Biochemist: A lone histidine sits among arginines on a helical face of our target, the ribonuclease P protein component from Micrococcales. What suits that surface?

The target: MVVVQMRTHSMTDPGPTRVGFVVSKAVGDAVTRNRVKRILRHAVAARLSQIGEGQDIVIRALPSASHGVSTTGSRRLRAEVDTLLDRVCESSPSRPSPLVSR

The starting antibody Fv: VH: EVKLEESGGGLVQPGGSMKLSCVASGITFSDNEFSWVRQSPEKGLEWVAEILTEDYDYATHYAASVKGRFTISRDDSKSSVYLQMNNLRPEDTGIYYCTTESDVHPLEFYWGQGTSLTVSS VL: DIVLTQSPASLAVSLGQRATISCRASESLSEGGFDYLNWFQQRPGQPPKLLIYAVSVLLSGVPARFSGSGSGTDFSLNIHPMEEDDTAMYFCQQDVTNVKTFGGGTKLEIK

Structure prediction before any mutation:
């Protein structure tokens, strides 16, 4: 339901970690898309200490994320984000290429 | 430094109109959604309205107490948010804060200093 | 709208002691494994500021003596040890839906 891309900041200007949320119009109307964005924001906020500083992260919701507005779908969205963030953090040495979900 | 600076408050009679403005600096304005929150001694903090980014078609939402009377809008080219308030009532009296949530910094939330509105005869 | 009831309305705590503020929601704030309850601090003469996000996530610069807990409809903010700088109004806020609501506030003072 989601793709995660991560890039480490320049060594000369590390700065705080930034997270962009991209929720496709194919997910639904603005209400549905905003709901999905809020779920993704909460999932990332819970993980920011593990991610640390100096990262640019883009979380993209795919069309199937439209199922994420139900109670069951919200749990799946969170679980998928957690899994993808774990992968990105494991393979994130200095200046890694971003990992993406399937 | 992020700054949200509200203006346009004052004294107005019941049934009157007022427009509040909020100018933002120190952020990438187009990446931020904005809200108005008001505060009074009688009712405490009340969320009033929100406006989303262009990616979300500038969608708006309103508290039931103001729906149909208030209109939130934004002008990204001027880094500004507005609240048009019509048919004002005494219960609309309070301090009105401009607030923002960043789409790119999930734990960055900013509040302005507020502008005072008094609706009284 | 979801009603948030804070207790107590006013609390006086001696320096170094524990302050506990409760927030009870009229319906569950849980969805998809998250609880959508935030805490705000408002010092005298200042606008409110976000203190704790999503029950227990402290914002940058918030001292570790602040902590949040709870789930569903019952939540708490704890301050231990109480310091003079903690004199403020404290508000809980839910953001389960697009229509956010706040608790009535708790005034916290040094005894």
């Amino acid at each position: 339901m989601v793709v995660v891309q991560m890039r480490t900041h320049s060594m000369t200007d590390p700065g705080p970690t930034r997270v962009g949320f991209v929720v496709s119009k194919a997910v639904g109307d603005a209400v549905t898309r905003n709901r999905v964005k809020r779920i993704l924001r909460h999932a990332v906020a819970a993980r920011l200490s593990q991610i640390g500083e100096g990262q640019d992260i883009v979380i993209r919701a795919l069309p199937s994320a439209s199922h994420g507005v139900s109670t069951t779908g919200s749990r799946r969205l969170r679980a998928e984000v957690d899994t993808l963030l774990d992968r990105v953090c494991e393979s994130s040495p200095s200046r890694p290429s971003p990992l993406v979900s399937r | 430094e992020v700054k949200l600076e509200e203006s346009g408050g004052g004294l107005v009679q019941p049934g009157g109109s007022m427009k509040l403005s909020c100018v933002a600096s120190g952020i990438t304005f187009s990446d931020n959604e904005f809200s108005w929150v008001r505060q009074s001694p009688e009712k405490g903090l009340e969320w009033v309205a929100e406006i989303l980014t262009e990616d979300y078609d500038y969608a708006t939402h309103y508290a039931a107490s103001v729906k149909g009377r208030f209109t939130i809008s934004r002008d990204d080219s001027k880094s500004s948010v507005y609240l048009q308030m019509n048919n004002l009532r005494p219960e609309d009296t309070g301090i009105y804060y401009c607030t923002t949530e960043s789409d790119v910094h999930p734990l960055e939330f900013y509040w302005g200093q507020g502008t005072s509105l008094t609706v009284s005869s | 709208d979801i009603v948030l009831t804070q207790s107590p309305a006013s609390l006086a705590v001696s320096l170094g002691q524990r302050a506990t503020i409760s927030c009870r929601a009229s319906e569950s704030l849980s969805e998809g494994g998250f609880d959508y309850l935030n805490w705000f601090q408002q010092r005298p003469g200042q606008p409110p500021k976000l203190l704790i996000y999503a029950v227990s996530v402290l914002l940058s610069g918030v001292p570790a003596r602040f902590s949040g807990s709870g789930s569903g409809t019952d939540f708490s903010l704890n301050i231990h040890p109480m310091e003079e700088d903690d004199t403020a109004m404290y508000f809980c806020q839910q953001d389960v839906t697009n229509v956010k609501t706040f608790g009535g506030g708790t005034k916290l003072e040094i005894k």

Structural biologist: Every structure and outcome here is predicted, and none is measured. Numbering is sequential along each chain. Antibody residues carry VH or VL, and the rest are the target's. The reference is the best design so far.

Biochemist: The first round swaps VH E to L at position 101 and V to F at 104, with VL F to S at 34 and N to D at 98. Should I expect binding to change?

Structural biologist: Yes, for the better by prediction, so this becomes the reference. VL D98 trades a hydrogen bond with N34 for a salt bridge with R38, which suits this basic surface. VL S34 gives up aromatic packing but hydrogen-bonds to R78. VH L101 rests against R41 instead of pairing with its charge, and VH F104 exchanges a backbone bond with V19 for packing on R18. No single swap can take the credit.

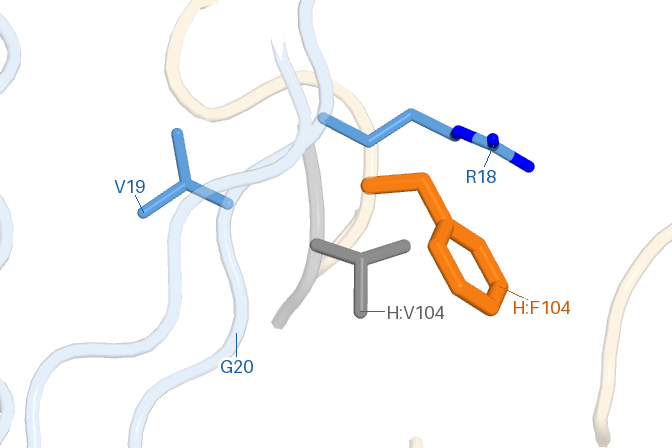
VH V to F at position 104, with the old side chain gray, the new one orange, and target R18, V19 and G20 blue. These views use one predicted model apiece and draw its polar contacts as dashes; the text counts only contacts that most of the models share.

Biochemist: Is VL D to S at position 35 expected to enhance or reduce affinity?

Structural biologist: Expected to do neither, and the reference stays. Both side chains only graze H42, so there seems little to gain or lose.

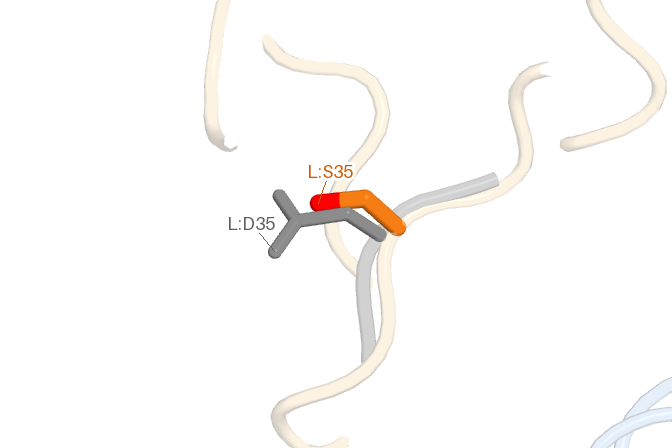
VL D to S at position 35, with no target residue near enough to draw.

Biochemist: Better, worse or tie: VH D to I at position 57 and H to F at 105, with VL Y to S at 53?

Structural biologist: Worse, as modelled. VH F105 reaches a hydrophobic patch of V19, V44, A45 and L48, but VH P106 and VH L107 lose contacts there. VH I57 forfeits the salt bridge to K25, and VL S53 loses the tyrosine's hold on H42. Those losses may outweigh the gain.

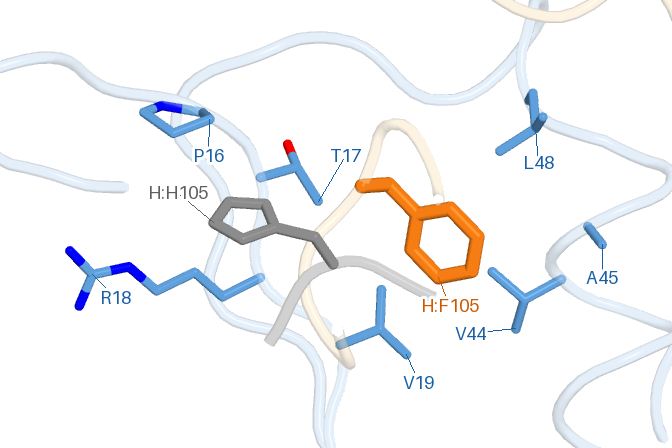
VH H to F at position 105, with target V19, V44, A45 and L48.

Biochemist: How does VL V to R at position 57 compare with the reference?

Structural biologist: It probably underperforms. Either residue just brushes A45 and A46, so the contacts don't explain it. Extra positive charge near a basic target may be unwelcome.

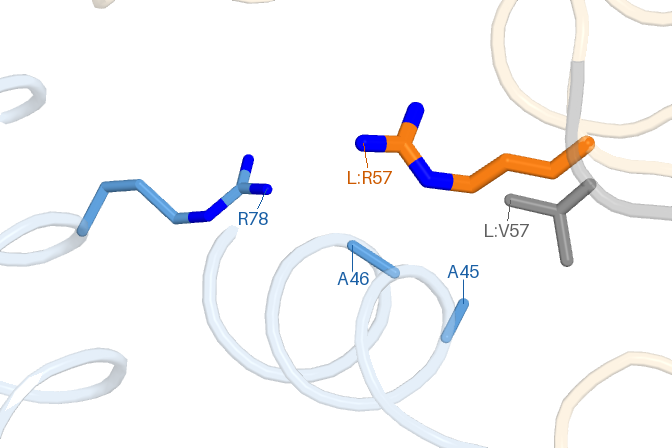
VL V to R at position 57, with target A45, A46 and R78.

Biochemist: Is VH P to I at position 106, with VL G to Y at 32 and V to N at 96, favourable for binding?

Structural biologist: Neutral in the prediction, so none is kept. VH I106 adds packing on R41 and V44, VL Y32 reaches I39, V69 and S74, and VL N96 retains the backbone bond to R38. However, VL E31 loses its salt bridge with R35. More packing need not mean a better design.

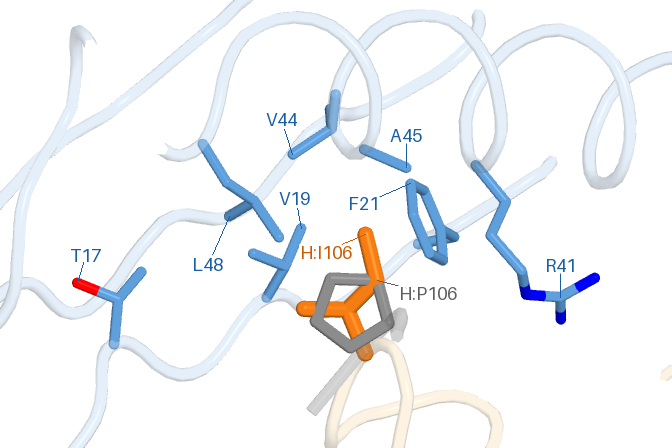
VH P to I at position 106, with target V19, R41, V44 and L48.

Biochemist: Should VH L to Y at position 107 leave binding intact, or change it?

Structural biologist: The predicted change is for the better, and it joins the reference. Leucine touches A45 and L48. Tyrosine keeps both, adds V19 and R41, and hydrogen-bonds to the backbone of R41 and A45. A ring with a polar tip seems to suit this patch. Nearby, VH D103 gains a backbone bond with F21, though VH L101 and VH F104 lose packing.

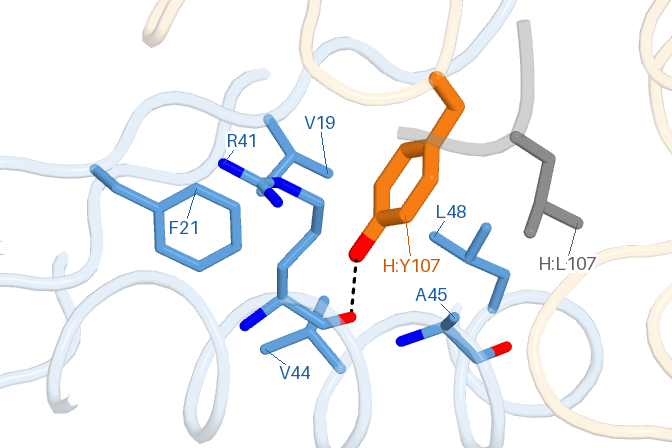
VH L to Y at position 107, with target V19, R41, A45 and L48.

Biochemist: Would VL Y to L at position 36, V to L at 57 and D to N at 98 enhance or reduce affinity?

Structural biologist: They are expected to reduce it sharply. VL L36 keeps H42 but loses R38, while VL N98 holds R38 by a hydrogen bond instead of a salt bridge. VL L57 touches A46 rather than A45. The pose shifts, and VH D103 lets go of F21 and K37. A looser grip on R38 may contribute.

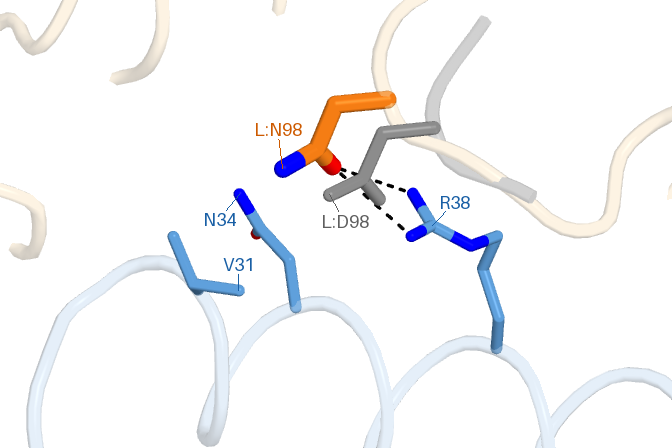
VL D to N at position 98, with target V31, N34 and R38.

Biochemist: Tag VH D to L at position 55 as better, worse or tie.

Structural biologist: Worse, by computation. Aspartate holds R33 through a salt bridge and a backbone hydrogen bond, whereas leucine finds no lasting contact. VH D57 picks up K25, but that apparently fails to make up for it.

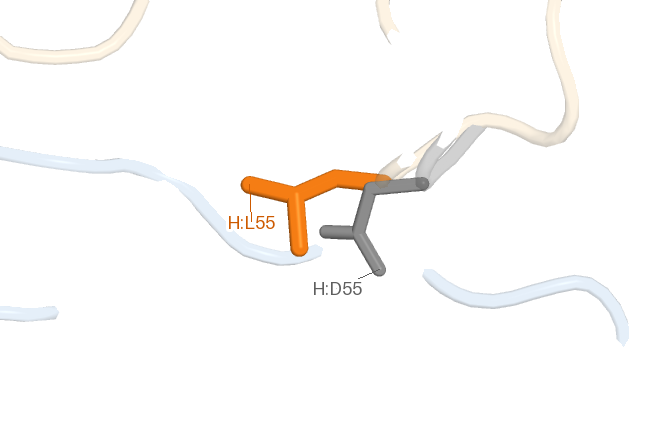
VH D to L at position 55, with the old binder laid onto the new pose and no target residue near enough to draw.

Biochemist: Evaluate VL S to T at position 34 against the reference.

Structural biologist: It probably falls short. Threonine keeps the hydrogen bond to R78 and adds packing on H42, while VL D95 loses its packing on H42 and VH D103 its packing on K37. The extra methyl may crowd a well-fitted spot.

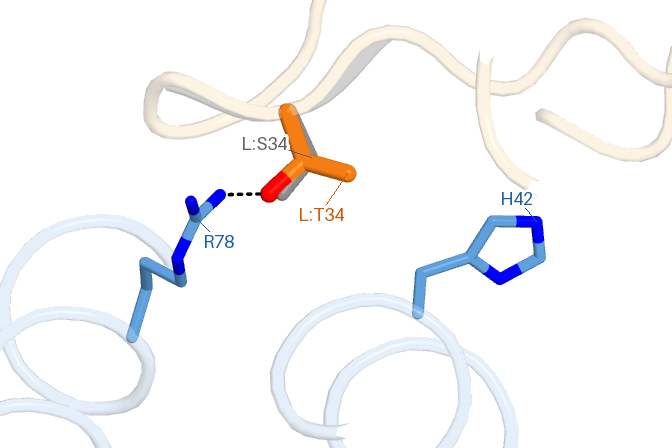
VL S to T at position 34, with target H42 and R78.

Biochemist: Is VL Y to D at position 36 a favourable change?

Structural biologist: No, it is predicted to be strongly unfavourable. Tyrosine lies against R38 and H42. With aspartate no reliable pose emerges, so I cannot describe its contacts. Presumably a complementary charge cannot replace the ring's broad surface.

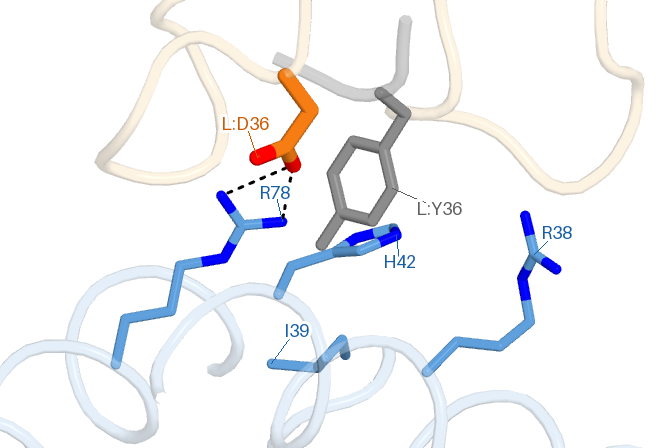
VL Y to D at position 36, with target R38, I39, H42 and R78.

Biochemist: Take VH D to G at position 55 and Y to Q at 56, with VL V to E at 57. Does binding hold or change?

Structural biologist: Modelled binding changes greatly for the worse. VH G55 loses R33. The tyrosine spans A30, R33, N34 and K37, but VH Q56 keeps only K37, and VL E57 leaves A45. New salt bridges form elsewhere, seemingly too little to replace these contacts.

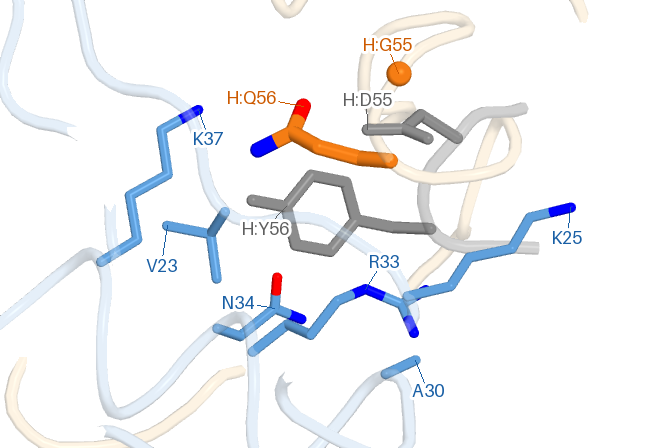
VH Y to Q at position 56 and D to G at 55, with target A30, R33, N34 and K37.

Biochemist: Are VH F to Y at position 104 and Y to N at 107, with VL G to V at 33, affinity-enhancing or reducing?

Structural biologist: Expected to be markedly reducing. VH N107 keeps only A45, losing the tyrosine's wider packing and hydrogen bonds. VL V33 loses a backbone bond to R78. Although VH Y104 gains R18, VH D103 releases F21 and K37, suggesting that CDR-H3 sits less well.

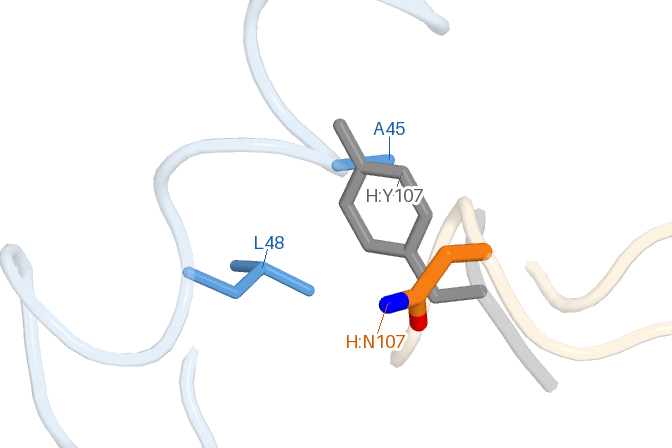
VH Y to N at position 107, with target A45 and L48 and the old binder laid onto the new pose.

Biochemist: This round has VH L to R at position 101, P to A at 106 and Y to H at 107, with VL Y to R at 53. Better, worse or tie?

Structural biologist: Far worse, as predicted. VH R101 puts a positive charge beside R41, and VL R53 loses H42. VH A106 touches L48 instead of V19, F21 and R41, while VH H107 preserves much of the tyrosine's packing. Repulsion is plausible, but this round cannot isolate it.

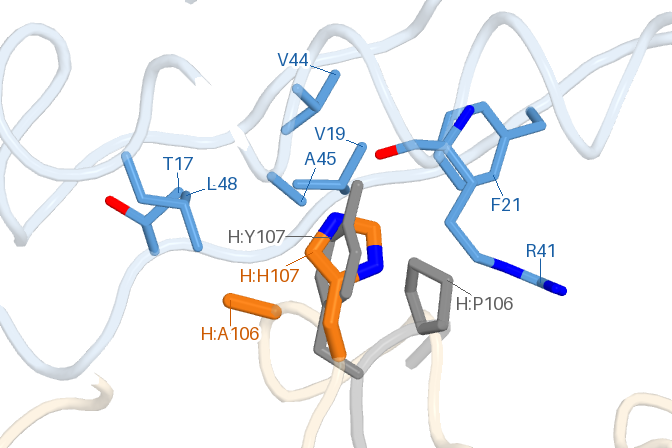
VH Y to H at position 107 and P to A at 106, with target V19, F21, R41, A45 and L48.

Biochemist: How do VH D to Y at position 55 and D to M at 103, with VL D to E at 95, compare with the reference?

Structural biologist: They probably underperform by a wide margin. VH Y55 gains V22, V23 and S24 but sacrifices the salt bridge to R33. VH M103 loses both the K37 salt bridge and the F21 backbone bond, and VL E95 loses H42. These short acids seem hard to replace together.

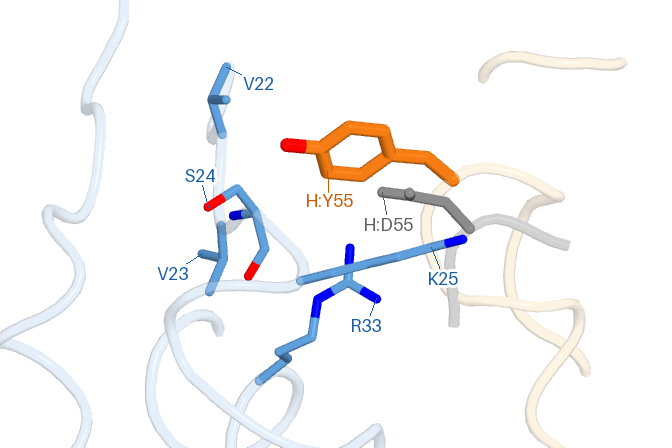
VH D to Y at position 55, with target V22, V23, S24 and R33.

Biochemist: Are VH H to G at position 105 and Y to L at 107, with VL Y to F at 53, favourable for binding?

Structural biologist: Yes, they are predicted to be favourable, and all are kept. Histidine only skims V19, whereas VH G105 bonds to it backbone to backbone, perhaps helped by glycine's flexibility. VL F53 loses the hydrogen bond to H42 but still covers R41, H42 and A45. VH L107 retains only L48, and VH D31 gains a salt bridge with R102. Tyrosine beats leucine as a lone swap, so the return to leucine may not itself help.

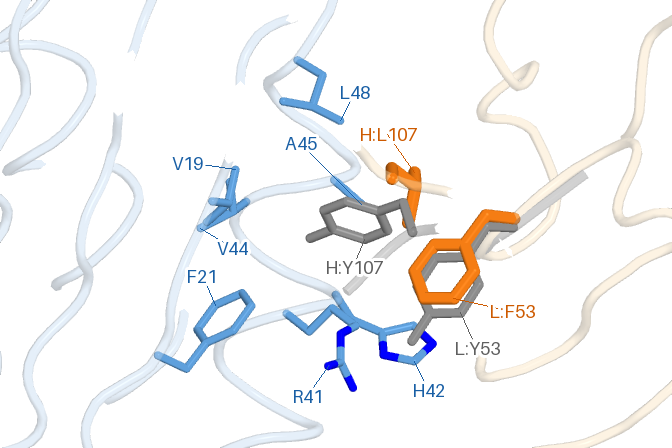
VH Y to L at position 107 and VL Y to F at 53, with target R41, H42, A45 and L48.

Biochemist: Which design is best overall?

Structural biologist: That one, predicted to be far better than the start, with a confidently modelled interface. It carries VH L101, F104 and G105, and VL S34, F53 and D98.

Its sequence: VH: EVKLEESGGGLVQPGGSMKLSCVASGITFSDNEFSWVRQSPEKGLEWVAEILTEDYDYATHYAASVKGRFTISRDDSKSSVYLQMNNLRPEDTGIYYCTTLSDFGPLEFYWGQGTSLTVSS VL: DIVLTQSPASLAVSLGQRATISCRASESLSEGGSDYLNWFQQRPGQPPKLLIFAVSVLLSGVPARFSGSGSGTDFSLNIHPMEEDDTAMYFCQQDVTDVKTFGGGTKLEIK

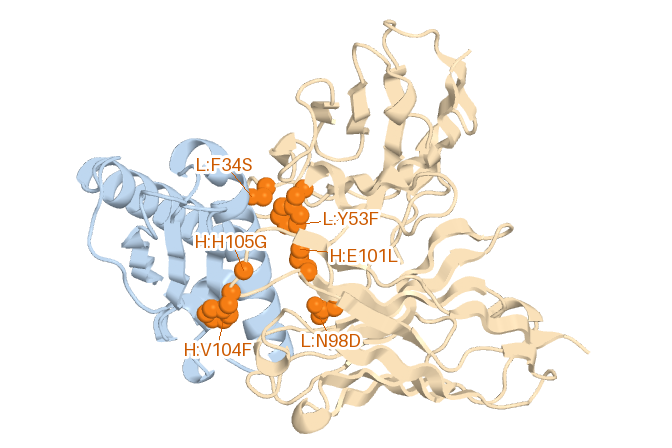
The whole final complex, target pale blue and binder pale orange, with side chains that differ from the start as orange spheres.

Biochemist: What does this target want from a binder?

Structural biologist: The predictions favor aspartates placed against particular basic residues: VH D55 at R33 and K25, VH D103 at K37, and VL D98 at R38. They favor rings lying on the helices, with VL Y36 and VL F53 around H42 and VH Y56 over A30, R33 and N34. Small VL S34 suits R78. In CDR-H3, they favor VH F104 and VH G105 pairing with the backbone of V19, and leucine or tyrosine at VH 107 against L48.

They argue against adding arginines near this basic face, trading those rings for smaller side chains, stripping those acids, or enlarging VL S34 to threonine. The evidence is most direct at VH 55 and 107 and VL 34, 36 and 57, where lone swaps change the outcome. The rest is inferred from contacts and grouped swaps.